# Reading a FliT surface through a series of binder mutants

The surface covered here is a long, largely helical face of the target, with a greasy seam down its middle. I8, I12, L46, L49, I50, L56, F69, I72 and L76 line the seam, and L61 and L65 extend it into a loop. H84, V87, F91 and Y94 form a second patch with more aromatic character. Acids D36, E43, D53, E57 and E73 stud the rim.

The target is the flagellar protein FliT from a Chlamydiia bacterium, possibly only one domain of it. FliT proteins are best known as chaperones in flagellum assembly. Every structure and every gain, loss or tie described below is a computational estimate, not a measurement.

Target sequence: MEKLFYEIESTIDQLISNAQVLHRIAFDEGYADESDALRKMQESLLCRLIERDQQLEAFGLKDNLTEKFQIIEEKLSYFSHLNHQLVNKTFQHYSKS

The binder is an 84-residue helical minibinder. Its helix 3 lies along the seam, with F62, L66, F69 and F73 facing the target, while F29 and Y33 on helix 2 reach the aromatic patch. R59 pairs with D53 and E57, R58 with E73, and R84 with D36.

Starting binder sequence: METLPELIERAEAGDSDSAQLRRLLEEAFKAEYNEDLREFRRRVRRIRRRGGNSYEARRAAFAAKLQVFRRIFADGWRVIKALR

Here is the predicted structure of the unmutated complex.
């Protein structure tokens, strides 16, 4: 059980890290291959996160896990914020063509 | 009206330089992104009304958020590549 929470947290940490790098390089043609690889990795990480979350759901409801889950919720909320900013930047960048 | 997947397929088949296709792609993706956000907010409100801040309700909201992200990312980078 604790290992599963650690794996979920680690996956979200990787999503956050990838989003932070993408904020810097997403529109730099010199890094196009790297930005494409990071976007593919984000999709893979999301699939893994969904699988791990389904495994956590299969263990059932345990109220004593609330604090560990709150950390995961907060990190996913931060990733959501970064992703929303990146999507907005993407459309601002291309909408002027 | 073409759907976002149909527009992505056209762009990937080599029609990506059309200014009309670019506008259609942008509008279709924005529309789906905004609709996904609205549906997510509606779902979270329903979950909270039924379960408040219970662990079960928070789990359901977390899972809903992951599905919204998966949908956005499944097409998102393909759209970005097509717009380049």
């Amino acid at each position: 059980m604790e290992k599963l929470f650690y794996e979920i947290e680690s996956t979200i940490d990787q999503l956050i890290s990838n989003a932070q790098v993408l904020h810097r390089i997403a529109f730099d043609e010199g890094y196009a291959d790297e930005s494409d690889a990071l976007r593919k990795m984000q999709e893979s990480l999301l699939c893994r996160l969904i699988e791990r979350d389904q495994q956590l759901e299969a263990f059932g409801l345990k109220d004593n896990l609330t604090e560990k889950f709150q950390i995961i919720e907060e990190k996913l909320s931060y990733f959501s914020h970064l992703n929303h900013q990146l999507v907005n930047k993407t459309f601002q960048h291309y909408s002027k063509s | 009206m073409e759907t976002l997947p149909e527009l992505i397929e056209r762009a990937e088949a080599g029609d990506s330089d059309s200014a009309q296709l670019r506008r259609l792609l942008e509008e279709a993706f924005k529309a789906e992104y905004n609709e996904d956000l609205r549906e997510f907010r509606r779902r979270v409100r329903r979950i909270r009304r039924r379960g408040g801040n219970s662990y079960e309700a928070r789990r359901a909201a977390f899972a809903a958020k992951l599905q919204v992200f998966r949908r956005i990312f499944a097409d998102g980078w393909r759209v970005i590549k097509a717009l380049r």

Each mutant is compared with the reference, meaning the best design so far.

## Mutant 1: I80V

Residue 80 sits near the end of helix 3, where I80 lies against the target's R39 and T90. The change trims one carbon from a greasy side chain.

With I80V in place, the target is predicted to be engaged better than by the reference, so V80 is carried forward. V80 keeps R39 but loses T90. Elsewhere, the binder's Y33 gains F91, while E26 loses F91 and R84 loses Y94. These contacts don't explain the gain; a slightly easier fit for the smaller side chain is only a possibility.

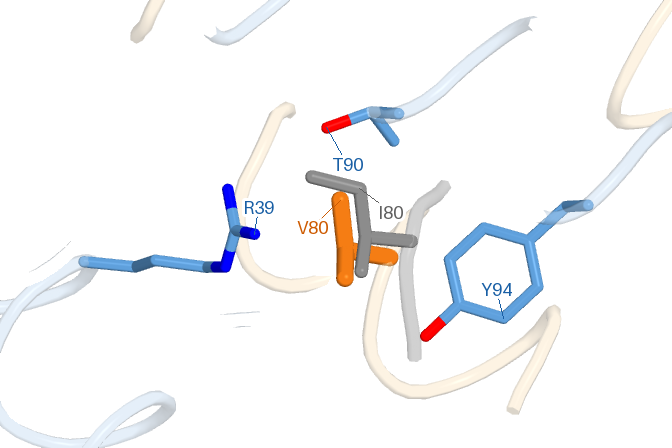
I80V in close-up, with the old side chain gray, the new one orange and the target's R39, T90 and Y94 blue. Here and below, any dashes link polar atoms that lie close in one sampled model; the text goes by what most predictions agree on, which may be fewer bonds.

## Mutant 2: A63R

A63 is a small residue on helix 3 that comes near the target's D53 without making much of it. The change puts a long, positively charged side chain there.

When A63R is introduced into the reference, predicted binding to the target is weakened, and A63 stays. R63 does form a salt bridge with E57, but the binder's R59 loses its own salt bridge with that same acid. The new charge probably competes for a partner already in use.

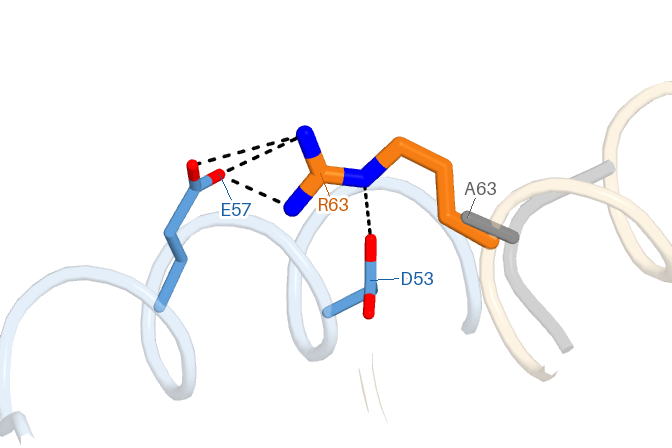
A63R in close-up, with the target's D53 and E57.

## Mutant 3: F69Y

F69 lies mid-helix 3, against the target's L46, L76, F79 and S80. The change adds a hydroxyl to the ring.

In this model, F69Y appears to leave the binder worse at binding the target, so F69 is kept. Y69 gains a hydrogen bond to S80 but no longer touches L46, L76 or F79. The likely reason is that one polar contact doesn't repay the greasy ones given up.

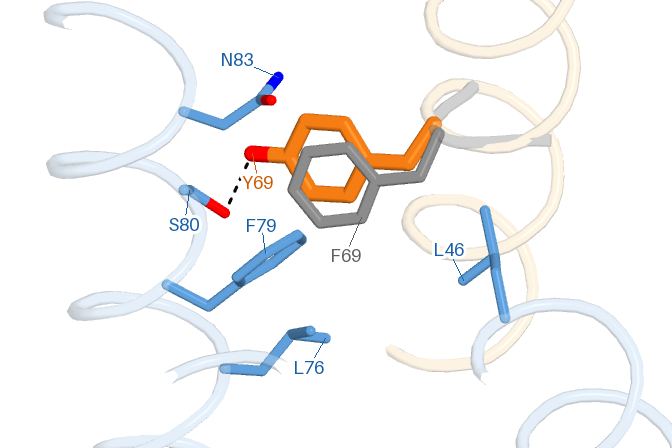
F69Y in close-up, with the target's L46, L76, F79, S80 and N83.

## Mutant 4: F73R

One helical turn further on, F73 rests against the target's Q42, L46, F79 and N83. The change swaps an aromatic ring for a long, charged side chain.

With F73R in place, the target is predicted to be engaged far worse than by the reference, which keeps F73. The model doesn't settle on a reliable placement for this complex, so there are no new contacts to interpret and the cause stays open.

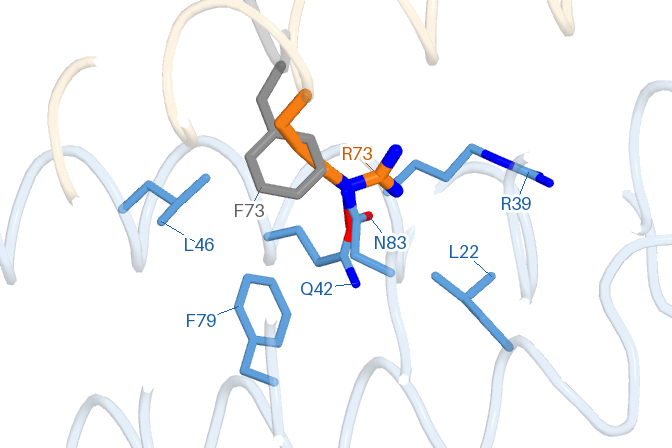
F73R in close-up, with the target's L22, R39, Q42, L46, F79 and N83.

## Mutant 5: F29Y, Y55F and L66I

Three changes come together. On helix 2, F29 touches the target's F91. At the start of helix 3, Y55 touches F69. Further along, L66 sits among L49, I50, D53 and L76.

When F29Y, Y55F and L66I are introduced into the reference, predicted binding to the target is improved, and all three are carried forward. Y29 now hydrogen-bonds to H84 and also touches V87 and F91, while the binder's Y33 gives up its hydrogen bond to H84. F55 reaches F5, L56, L61 and F69. I66 keeps only L49 and I50. A ring without a hydroxyl plausibly suits the greasy surroundings of residue 55, but the three changes can't be credited separately.

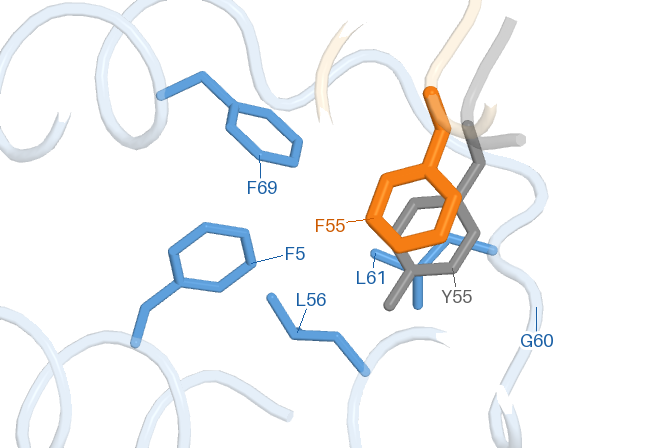
Y55F in close-up, the old binder laid onto the new pose, with the target's F5, L56, G60, L61 and F69.

## Mutant 6: R58N

R58, near the start of helix 3, touches the target's F69 and forms a salt bridge with E73. The change replaces it with a short, neutral, polar side chain.

In this model, R58N appears to leave the binder better at binding the target, and N58 joins the reference. N58 still touches F69, and its side chain now hydrogen-bonds to the backbone of N64 and to T66. A compact polar group seems to suit this loop edge well enough to make up for the lost salt bridge.

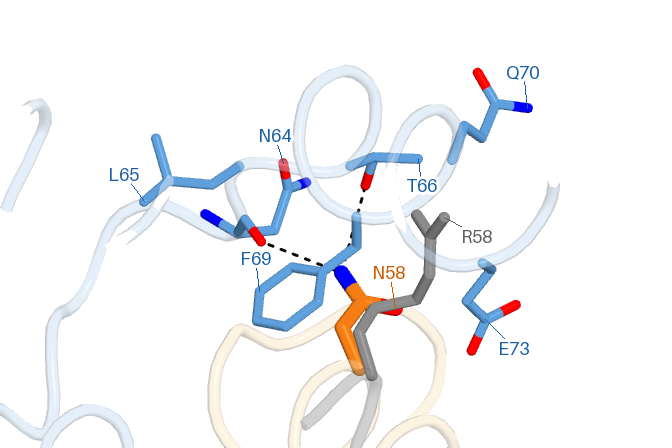
R58N in close-up, with the target's N64, L65, T66, F69, Q70 and E73.

## Mutant 7: K65R, V80I and R84V

K65, on helix 3, touches the target's L76 and hydrogen-bonds to S77. V80 lies against V87 and T90. R84, at the chain's end, hydrogen-bonds to S35 and forms a salt bridge with D36. All three change at once.

With K65R, V80I and R84V in place, the target is predicted to be engaged far worse than by the reference, and none is kept. R65 holds L76 but loses S77; I80 keeps V87 and T90 and adds L86; V84 touches only Y94. Losing the charge opposite D36 is a plausible contributor, though the model can't separate the three.

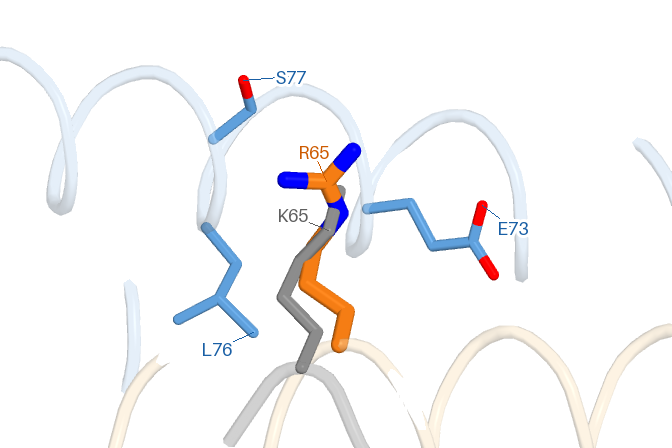
K65R in close-up, with the target's E73, L76 and S77.

## Mutant 8: E26S, R48E and K81I

E26, on helix 2, rests against the target's F91. R48, at the far end of that helix, just reaches E73, and K81, on helix 3, just reaches D36. The changes shorten the first, reverse the charge of the second and neutralize the third.

When E26S, R48E and K81I are introduced into the reference, predicted binding to the target is greatly weakened, and the reference stands. The new arrangement is too uncertain to read contacts from. Two of the changes remove positive charge near target acids, which may contribute, but nothing here isolates it.

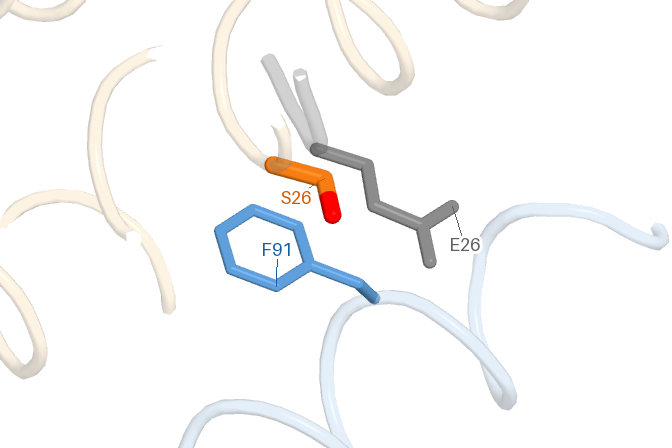
E26S in close-up, with the target's F91.

## Mutant 9: R59W, A63G and K65R

R59 forms a salt bridge with the target's D53 and lies along L56, E57 and F69. A63 sits close to D53, and K65 touches L76 and S77. The changes bring in a large aromatic, a glycine and an arginine.

In this model, R59W, A63G and K65R together appear to leave the binder far worse at binding the target, so all three are dropped. W59 adds F5 and L61 but can't pair with D53. G63 stays where the alanine was, and R65 gains a salt bridge with E73. The lost charge pairing at D53 may outweigh the added greasy contact, though the changes are not separated.

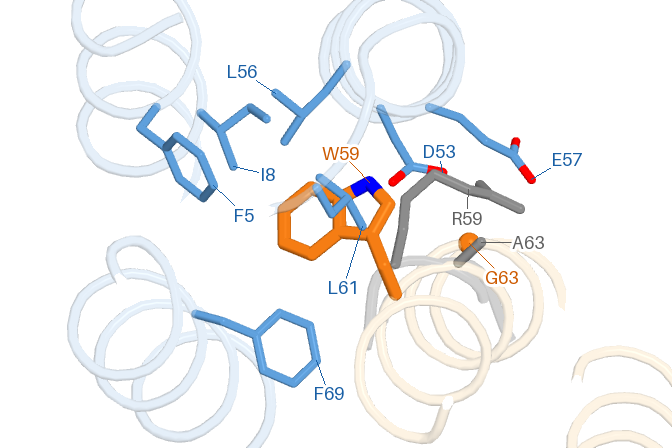
R59W and A63G in close-up, with the target's F5, I8, D53, L56, E57, L61 and F69.

## Mutant 10: E26M, Y33E and R84K

E26 touches the target's F91, Y33 rests against H84, and R84 pairs with D36 and hydrogen-bonds to S35. The changes make the first greasy and the second acidic, and keep the charge of the third.

With E26M, Y33E and R84K in place, the target is predicted to be engaged far worse than by the reference, which is unchanged. M26 still meets F91, and K84 keeps the D36 salt bridge but not S35. E33 hydrogen-bonds to H84, while the binder's Y29 loses H84 altogether. Exchanging aromatic contact for an acid at H84 may be part of the cost, but no single change can be blamed.

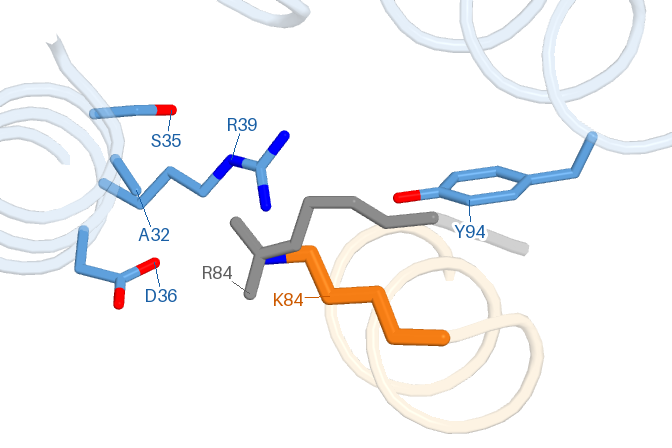
R84K in close-up, with the target's A32, S35, D36, R39 and Y94.

## Mutant 11: F55R

F55 sits in a pocket formed by the target's M1, L56, L61, N64, L65 and F69. The change tests a charged side chain there, alone.

When F55R is introduced into the reference, predicted binding to the target is greatly weakened, and F55 stays. R55 turns to L61, K62, D63 and N64, with a hydrogen bond to the backbone of K62, and leaves M1, L56, L65 and F69. A charged side chain is probably a poor match for so greasy a pocket.

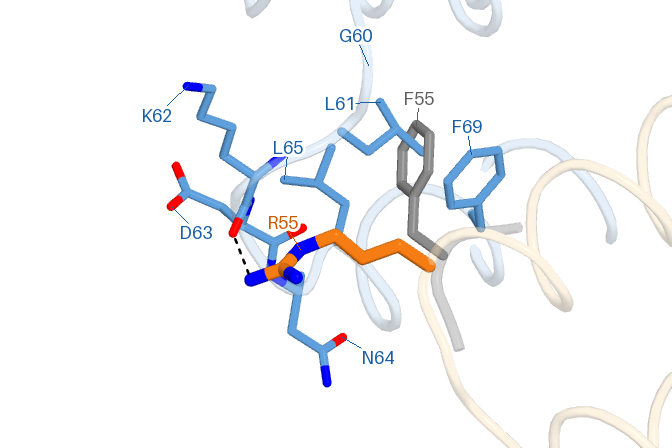
F55R in close-up, with the target's G60, L61, K62, D63, N64, L65 and F69.

## Mutant 12: Y29N

Y29 hydrogen-bonds to the target's H84 and lies against H84, V87 and F91. The change leaves a much smaller polar side chain, again on its own.

In this model, Y29N appears to leave the binder far worse at binding the target, so Y29 is retained. N29 touches only F91. The likely reason is size and aromaticity: asparagine is too small to cover the patch the tyrosine covers.

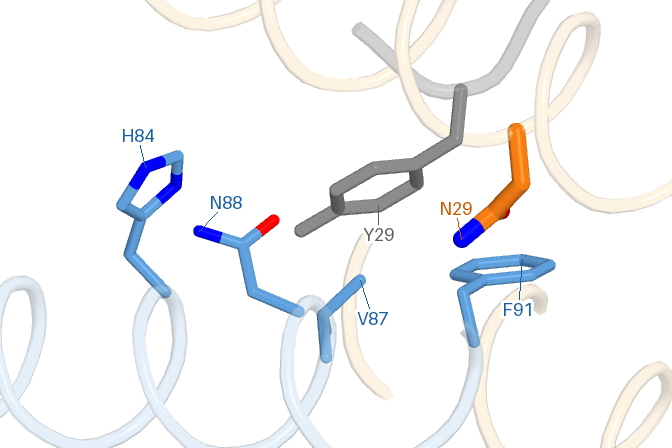
Y29N in close-up, with the target's H84, V87, N88 and F91.

## Mutant 13: K65R, F69Y and F73R

K65 touches the target's L76 and hydrogen-bonds to S77. F69 now meets only S80, and F73 lies against R39, Q42, N83 and V87. All three helix 3 positions change together.

With K65R, F69Y and F73R in place, the target is predicted to be engaged better than by the reference, and all three are carried forward. R65 keeps L76 and S77 and adds E73. Y69 touches L76, S77 and S80, with a hydrogen bond to S77. R73 forms a salt bridge with E43 and hydrogen-bonds to Q42 and the backbone of R39. The pairing with E43 is a plausible source of the gain. F69Y and F73R each looked unfavorable alone in earlier references, so their value seems to depend on the surroundings.

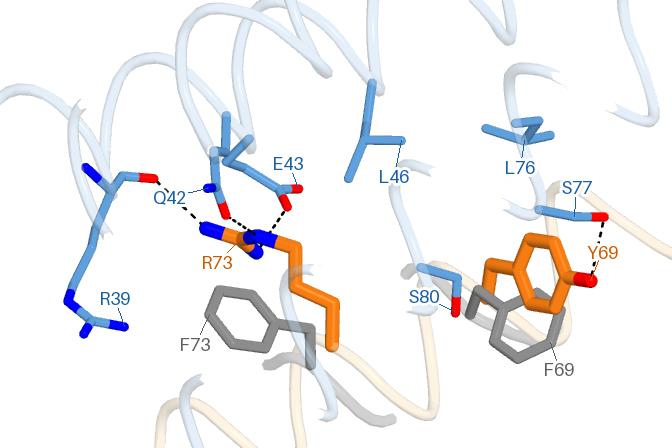
F73R and F69Y in close-up, with the target's R39, Q42, E43, L46, L76, S77 and S80.

## Mutant 14: N53Q

N53 lies in the loop before helix 3, at the margin of the target's N64 and T66. The change lengthens the side chain but keeps its chemistry.

When N53Q is introduced into the reference, predicted binding to the target is left essentially unchanged, and N53 stays. Q53 comes no closer to N64 or T66. A similar polar group at the edge of the interface has little to alter.

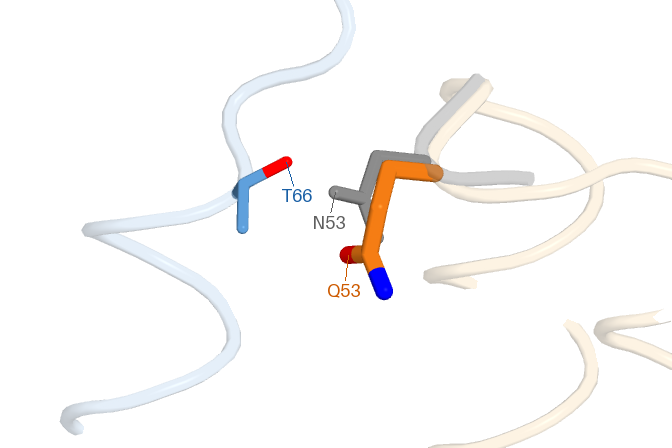
N53Q in close-up, with the target's T66.

## Mutant 15: L25K, Y33F and R73D

L25 rests against the target's F91 and Y33 against H84, while R73 holds E43, Q42 and the backbone of R39. The changes add a charge, remove a hydroxyl and reverse a charge.

In this model, L25K, Y33F and R73D together appear to leave the binder far worse at binding the target, and none is adopted. The model gives no dependable contacts for the new side chains. An acid at residue 73 would face the acidic E43, a likely liability, but the three are not tested apart.

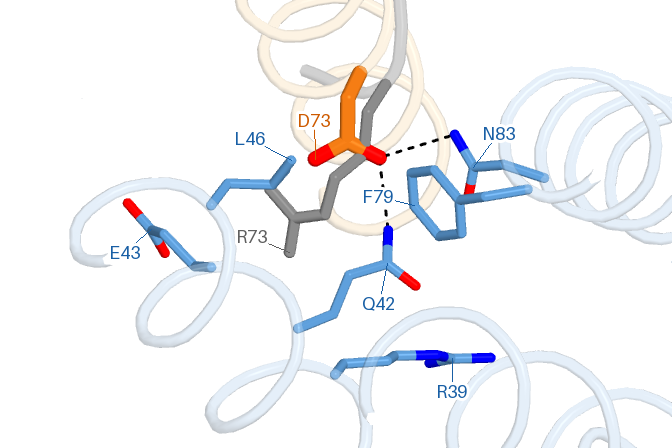
R73D in close-up, with the target's R39, Q42, E43, L46, F79 and N83.

## Mutant 16: A63R

This change returns in a different background. A63 still sits near the target's D53 with little contact.

With A63R in place, the target is predicted to be engaged about as well as by the reference, which keeps A63. R63 makes little more of D53 than the alanine did, and the binder's R59 keeps its salt bridge there while adding a hydrogen bond to the D53 backbone. The added charge probably stays too peripheral to matter.

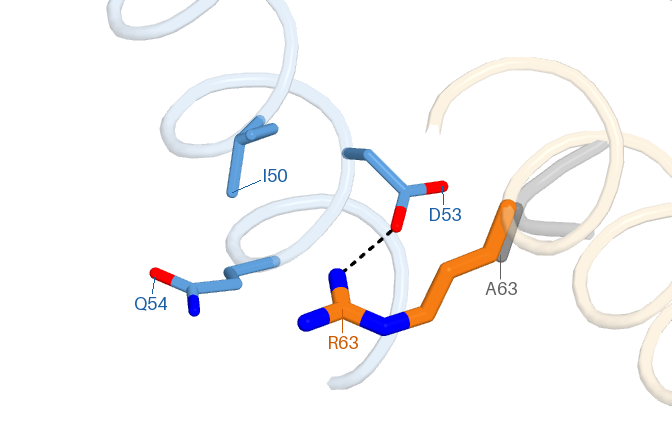
A63R in close-up, with the target's I50, D53 and Q54.

## Mutant 17: Y29R, A63R and R65S

Y29 covers the target's H84, V87 and F91. A63 neighbors D53, and R65 touches E73 and L76 and hydrogen-bonds to S77. The changes place arginines at the first two positions and a short serine at the third.

When Y29R, A63R and R65S are introduced into the reference, predicted binding to the target is greatly weakened, and the reference stands. R29 keeps V87 and hydrogen-bonds to N88 but loses H84 and F91. R63 touches D53, and S65 hardly reaches L76. Losing the tyrosine's aromatic contacts is a likely factor, as with Y29N, although R65S may share the blame.

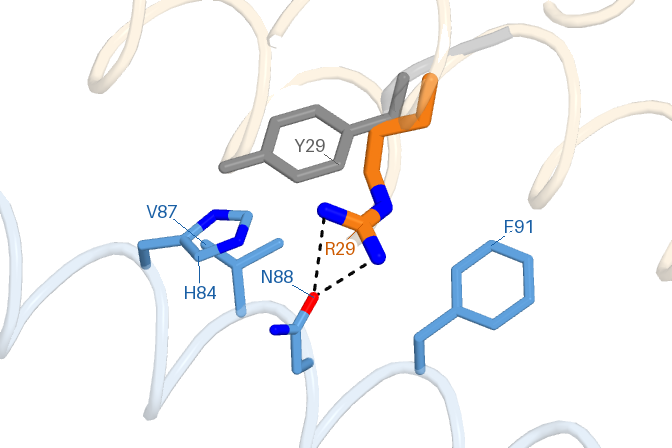
Y29R in close-up, with the target's H84, V87, N88 and F91.

## The best design

The best design is the reference left by mutant 13. It carries F29Y, Y55F, R58N, K65R, L66I, F69Y, F73R and I80V, and is predicted to bind far better than the starting design.

Final binder sequence: METLPELIERAEAGDSDSAQLRRLLEEAYKAEYNEDLREFRRRVRRIRRRGGNSFEANRAAFAARIQVYRRIRADGWRVVKALR

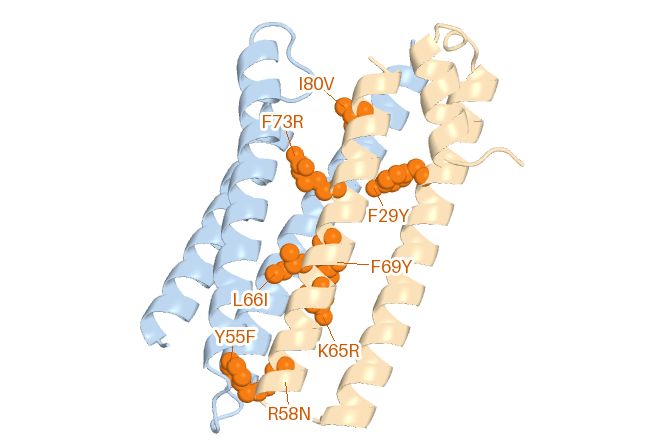
The whole final complex, target pale blue and binder pale orange, with the side chains that differ from the start as orange spheres.

## What this target wants from a binder

The predictions favor greasy side chains along the seam. Residue 55 gives the clearest lesson: phenylalanine fits among L56, L61, L65 and F69, and arginine alone is very costly. F62 and I66 continue that contact toward I8, I72, L49 and I50, though F62 was never varied and L66I was tested only in company.

At the H84, V87 and F91 patch, they favor a tyrosine at residue 29. Asparagine fails there alone, and arginine fails in company. L25 and Y33 support the same patch, but their changes were never isolated.

Around the rim, the predictions favor matching charge to the target's acids: R59 with D53, R73 with E43 and R84 with D36. The evidence is firmest as a pattern, since changes at 59 and 84 always came in groups, and arginine at 73 helped only alongside Y69 and R65. Near N64 and T66, a compact asparagine at residue 58 is preferred to arginine.

What to avoid is charge in the greasy pocket, small side chains where H84 and F91 need covering, and acids facing E43. Extra positive charge at residue 63 brings no predicted benefit, and at worst draws E57 away from R59.